User: The target is the E9imm peptide: MVDAAGVGRSEAVVLVQRIMDADYAAGSEADGWLDTLEGTLGCPSGYLSDLIFWPADGELSADEVVEKALAYRPVAL

The starting nanobody, numbered sequentially like the target, is: QVQLVESGGGLVQAGGSLRLSCAASGFTGNINLMAWYRQAPGKEREWVAAINFVTGEAKYADSVKGRFTISRDNAKNTVYLQMNSLKPEDTAVYYCYVKSRGEYWGQGTQVTVSA

Model: All structures and effects on binding here are a model's predictions, not measurements.

User: What happens with the binder's Asn32 to Lys and Arg101 to Gly?

Model: Predicted binding is much weaker, and the model cannot place the binder reliably. In CDR1, Asn32 hydrogen-bonds to target Tyr24 and the backbone of Ile19 and Met20, a pattern a long lysine probably cannot reproduce. Glycine also removes the CDR3 side chain lying against target Asp21.

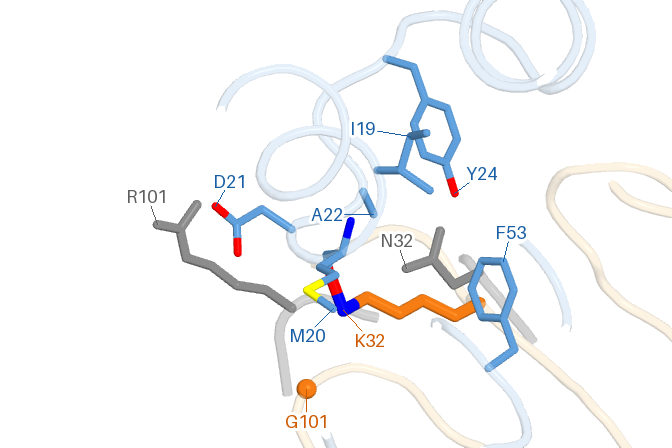
Asn32 to Lys and Arg101 to Gly near target Ile19, Met20, Asp21 and Tyr24, with old side chains gray, new ones orange and target residues blue. Throughout, dashed lines are the polar contacts of just the one model drawn; some don't hold up in repeat predictions, and the text doesn't count them.

User: And Val54 to Leu with Thr55 to Val?

Model: Predicted affinity falls sharply, with no dependable pose. Val54 in CDR2 nestles among target Tyr24, Ala30, Asp31 and Phe53, where leucine's different branching may fit poorly. Thr55 only grazes the target, though losing its hydroxyl could also matter.

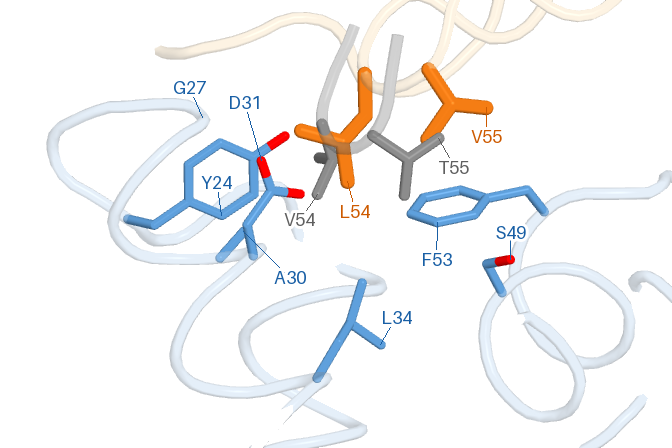
Val54 to Leu and Thr55 to Val, with target Tyr24, Ala30, Asp31 and Phe53.

User: What about Val54 to Ile with Lys59 to Tyr?

Model: The modelled interaction gets weaker, and the placement is uncertain. Isoleucine keeps valine's branching, but tyrosine cannot replace the salt bridge from Lys59 to target Asp50, making it the likelier cause.

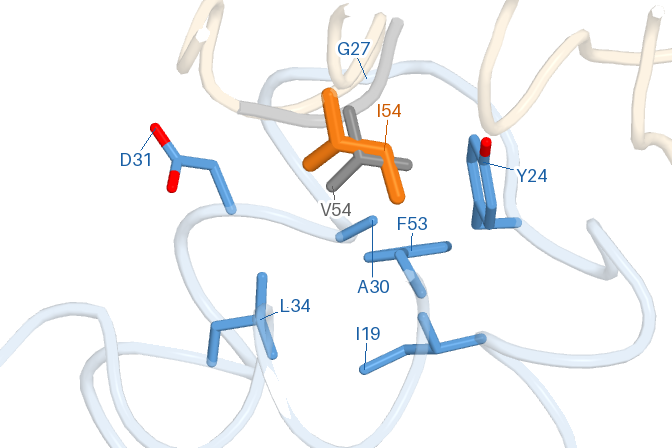
Val54 to Ile among target Tyr24, Ala30, Asp31 and Phe53.

User: How do Ile31 to Val, Leu33 to Ser and Asn52 to Leu fare?

Model: Predicted binding is weaker, without a trustworthy pose. Leu33 and Asn52 both rest against target Trp54, and Asn52 also meets target Phe53. Shrinking one and making the other nonpolar may spoil that fit. Ile31 bonds to target Tyr24 through its backbone, which valine could in principle preserve.

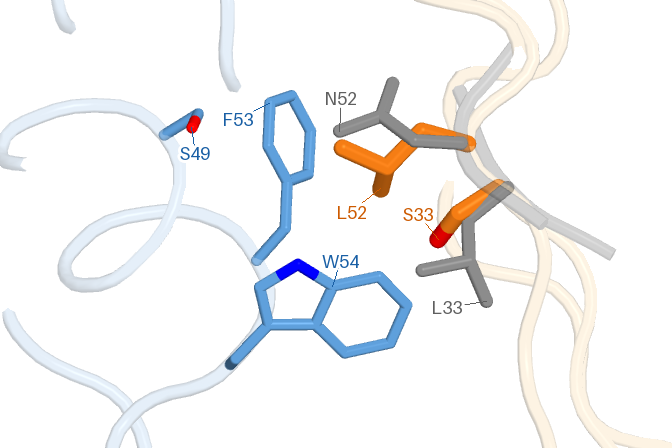
Asn52 to Leu and Leu33 to Ser beside target Phe53 and Trp54.

User: Suppose Val54 to Ile comes with Arg101 to Lys.

Model: Predicted affinity is essentially unchanged, so the template stays. Ile54 touches the same target residues as valine, and Lys101 still lies against target Asp21, although binder Asn30 loses its packing with target Ala22. Isoleucine seems tolerated, which points further to Tyr59 in the earlier loss.

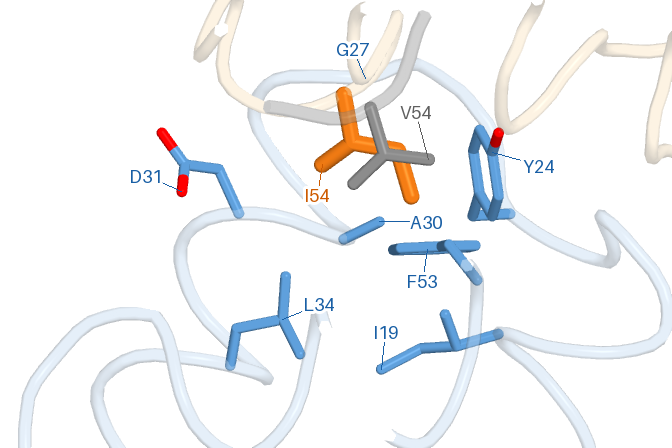
Val54 to Ile, surrounded by target Tyr24, Ala30, Asp31 and Phe53.

User: What do Asn30 to Gly and Lys99 to His do?

Model: They make the modelled interaction far weaker and leave the pose unresolved. Asn30 hydrogen-bonds to the backbone of target Ala22 and Tyr24, and glycine has no side chain to do so. Histidine also largely removes a positive charge near target Glu59.

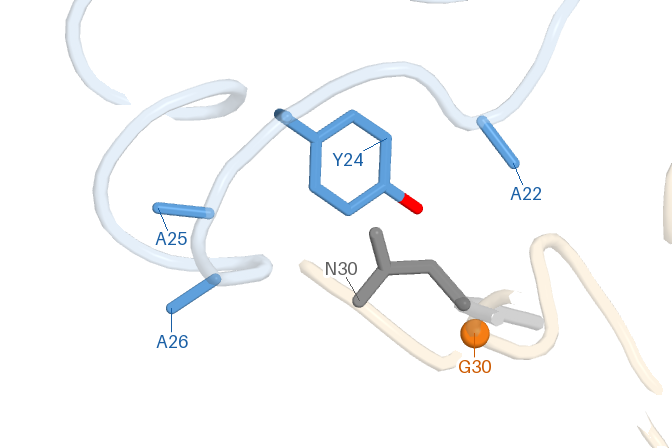
Asn30 to Gly, overlaid on the template's pose near target Ala22 and Tyr24.

User: And Asn30 to Phe with Leu33 to Met?

Model: Predicted affinity drops steeply, and no reliable complex emerges. Phenylalanine offers bulk but none of Asn30's side-chain hydrogen bonding, suggesting this target loop needs a polar partner. Methionine's effect beside target Trp54 cannot be separated out.

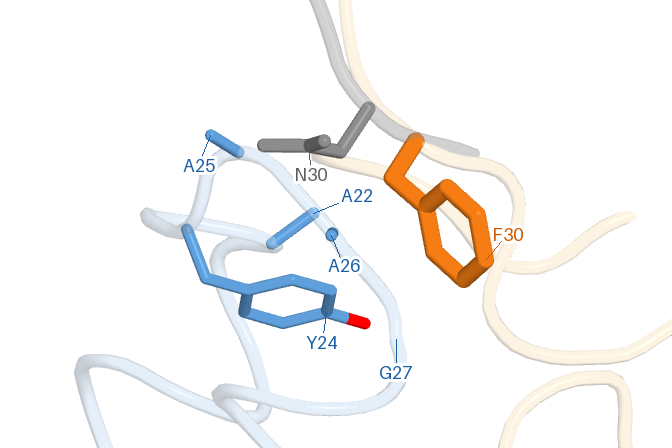
Asn30 to Phe beside target Ala22 and Tyr24.

User: What about Leu33 to Ile with Asn52 to Lys?

Model: Binding is predicted to be much weaker, with the binder's position unclear. Both mutations alter residues touching target Trp54. A long, charged lysine may be hard to accommodate where compact Asn52 meets that ring and target Phe53.

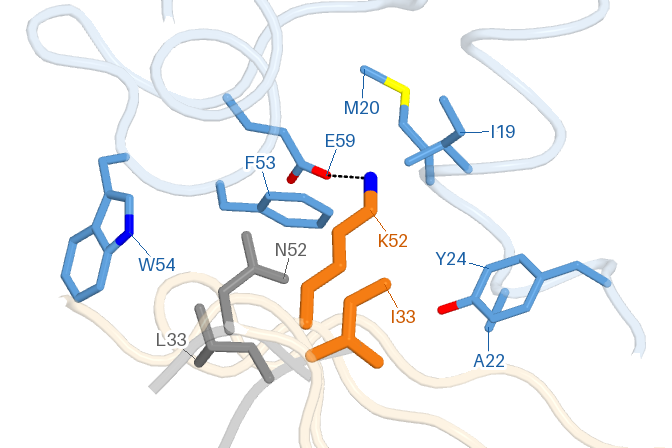
Leu33 to Ile and Asn52 to Lys near target Phe53 and Trp54.

User: How about Ile31 to Thr, Thr55 to His and Glu57 to Leu?

Model: Predicted affinity falls, and the pose is uncertain. Leucine removes a negative charge close to target Asp50, which might be expected to help. Histidine may crowd target Asp31, Leu34 and Ser49, or Thr31 may unsettle CDR1, but the contacts do not decide it.

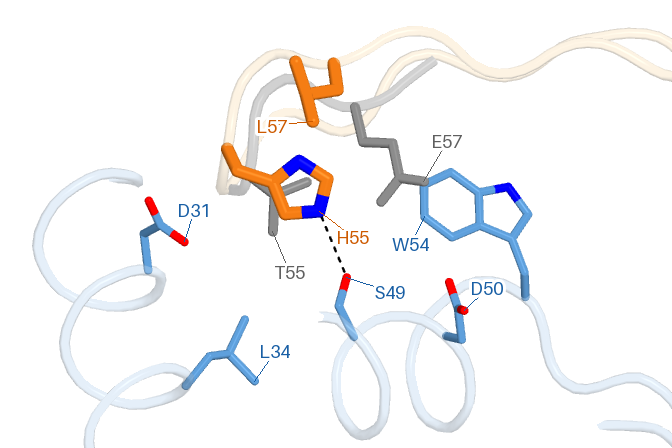
Thr55 to His and Glu57 to Leu near target Asp31, Leu34, Ser49 and Asp50.

User: And Val54 to Ile with Glu57 to Trp?

Model: The modelled interaction stays about level, so neither mutation is kept. Ile54 retains valine's contacts, while Trp57 removes the like-charge pairing and reaches target Gly46. Binder Leu33 gains contact with target Phe53, and binder Asn52 bonds to target Ser49. However, binder Ile31 loses its backbone bond to target Tyr24, perhaps offsetting those gains.

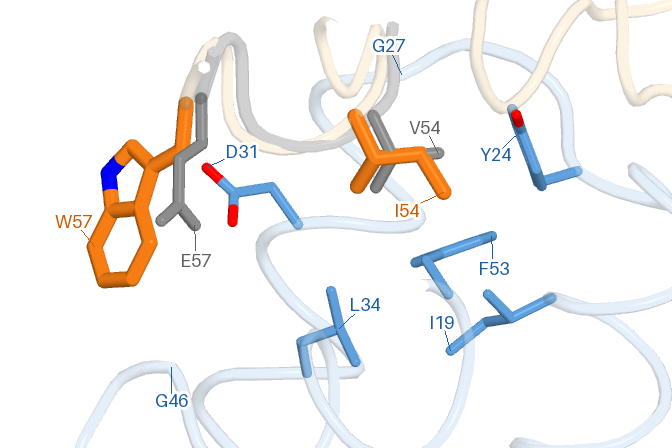
Val54 to Ile and Glu57 to Trp, with target Tyr24, Gly46 and Phe53.

User: What comes of Asn52 to Ser and Lys59 to Arg?

Model: Predicted binding is stronger, and this candidate becomes the template. Arg59 keeps the salt bridge to target Asp50 and the contact with target Trp54, while Ser52 only brushes target Phe53 and Trp54. Arginine's flat, charged tip may suit an acid beside an aromatic ring, though neither mutation is tested alone.

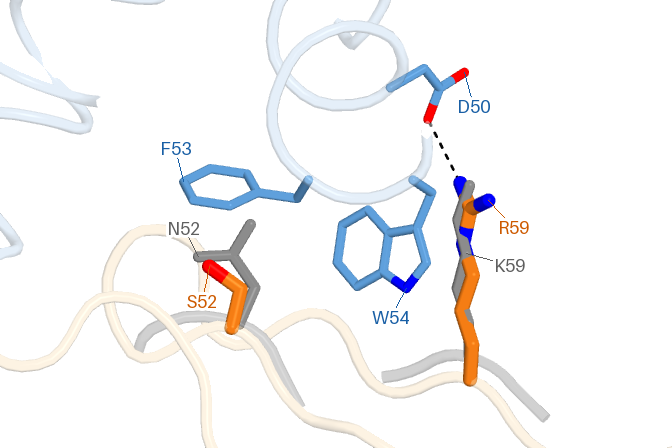
Lys59 to Arg and Asn52 to Ser near target Asp50, Phe53 and Trp54.

User: From there, what about Leu33 to Gln, Ser52 to Asn and Arg101 to Lys?

Model: Predicted affinity rises greatly, and all three enter the template. Where Leu33 only skims target Phe53 in the serine design, Gln33 lies against target Trp54. The restored Asn52 sits against target Phe53, and Lys101 maintains contact with target Asp21. Fuller coverage of the two rings plausibly explains the gain, even though binder Glu103 now approaches the like-charged target Glu59.

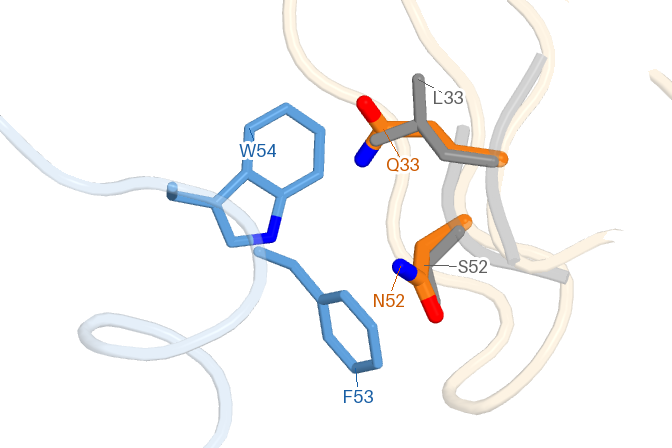
Leu33 to Gln and Ser52 to Asn beside target Phe53 and Trp54.

User: What do Gly29 to Thr and Gly56 to Asn do?

Model: The modelled interaction gets stronger, and both are carried forward. Neither glycine has a steady target contact, and afterwards Thr29 just grazes target Ala22 while Asn56 still has none. Binder Glu103 no longer sits close to target Glu59. Replacing glycines may steady the loops, but direct contacts explain little.

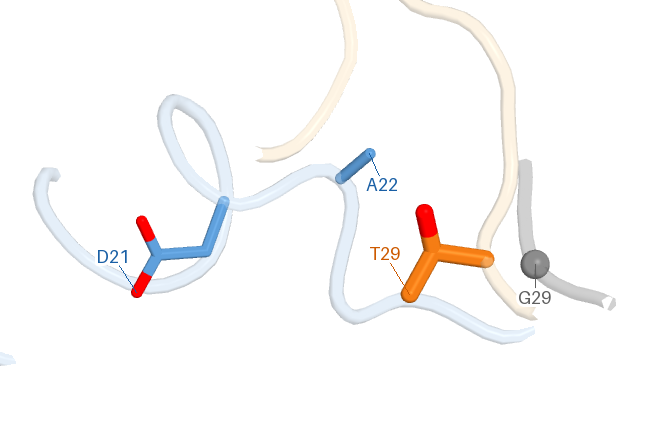
Gly29 to Thr near target Asp21 and Ala22.

User: And Asn30 to Asp, Val54 to Lys and Thr55 to Leu?

Model: Predicted binding is far weaker, with no credible placement. Aspartate lacks the amide that lets Asn30 donate hydrogen bonds to the target backbone. Lysine puts a charge into Val54's largely nonpolar site, and leucine adds bulk next door. Any of these could contribute.

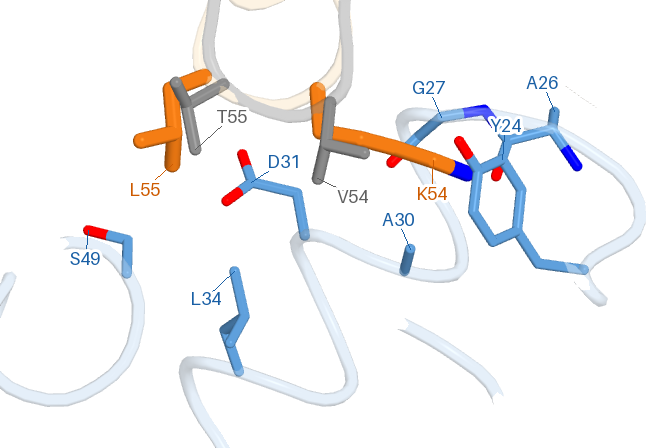
Val54 to Lys and Thr55 to Leu, overlaid on the template's pose near target Tyr24, Ala30, Asp31 and Leu34.

User: What about Thr29 to Leu, Arg59 to Lys and Glu103 to Asp?

Model: Predicted affinity falls a long way, although most contacts survive. Lys59 still meets target Asp50 and Trp54, Leu29 lightly touches target Asp21 and Ala22, and Asp103 has no steady contact. Binder Gln33, however, loses its contact with target Trp54. Arginine may support that arrangement better, though the other mutations cloud the comparison.

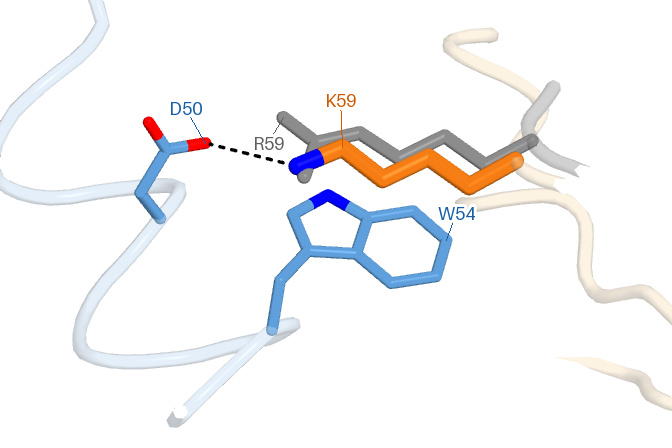
Arg59 to Lys beside target Asp50 and Trp54.

User: How do Thr29 to Ile and Asn52 to Asp fare?

Model: The modelled interaction becomes much weaker and the pose unreliable. Aspartate puts a negative charge where Asn52 meets target Phe53, on an already acidic surface. Still, both candidates with a larger nonpolar residue at binder position 29 do badly, so isoleucine may share the blame.

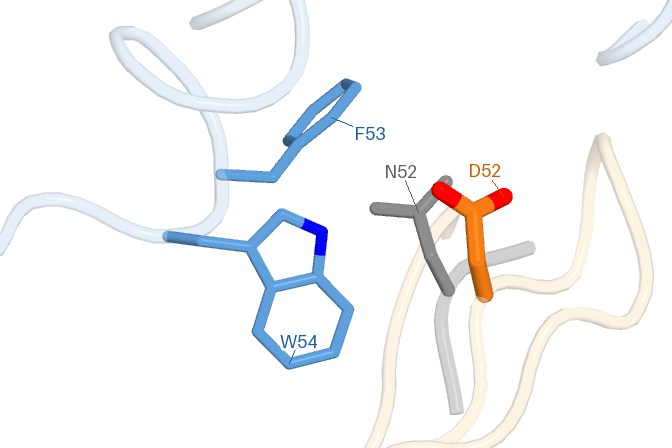
Asn52 to Asp, overlaid on the template's pose beside target Phe53 and Trp54.

User: And Phe53 to Gln with Lys101 to Phe?

Model: Predicted binding is much weaker, with little change in contacts. Binder Gln53 skims target Gly27 as phenylalanine does, and Phe101 still lies against target Asp21. Losing the positive charge beside that acid is a plausible cause, though binder Phe53 may also help shape CDR2.

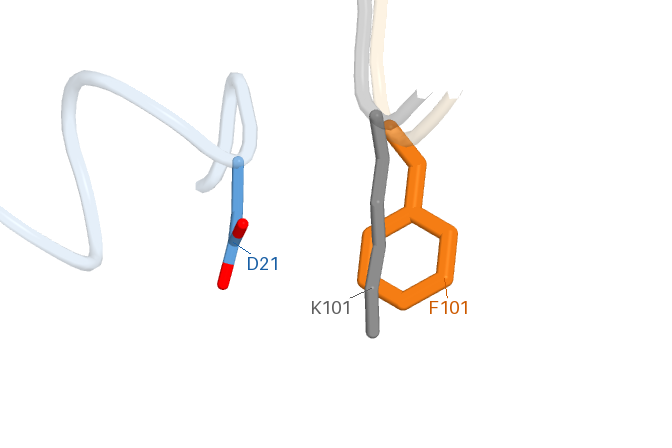
Lys101 to Phe beside target Asp21.

User: Which design is best overall, and what does this target want?

Model: The best is the template carrying Gly29 to Thr, Leu33 to Gln, Gly56 to Asn, Lys59 to Arg and Arg101 to Lys. Its modelled interface is confident, and its predicted binding is far stronger than the starting nanobody's.

Its sequence is: QVQLVESGGGLVQAGGSLRLSCAASGFTTNINQMAWYRQAPGKEREWVAAINFVTNEARYADSVKGRFTISRDNAKNTVYLQMNSLKPEDTAVYYCYVKSKGEYWGQGTQVTVSA

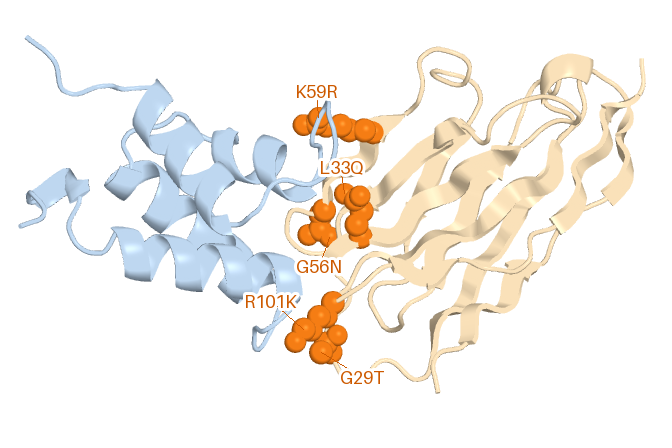
The final complex, with the target pale blue, the binder pale orange and side chains that differ from the start as orange spheres.

The predictions favor Asn30 and Asn32 on the binder, whose amides hydrogen-bond to the target backbone between Ile19 and Tyr24. They favor valine or isoleucine at binder position 54, among target Tyr24, Ala30, Asp31 and Phe53. Against target Phe53 and Trp54 they favor neutral polar Asn52 and Gln33, with binder Ala50 also touching the tryptophan. Positive side chains complement the target's acids: Arg59 pairs with Asp50, Lys99 pairs with Glu59, and Lys101 lies against Asp21.

Because the mutations come in groups, individual preferences remain inferences. Within that limit, the predictions argue against replacing the binder's Asn30 or Asn32, putting charge or leucine at its positions 52 or 54, adding nonpolar bulk at 29, or removing the positive charges that face the target's acids.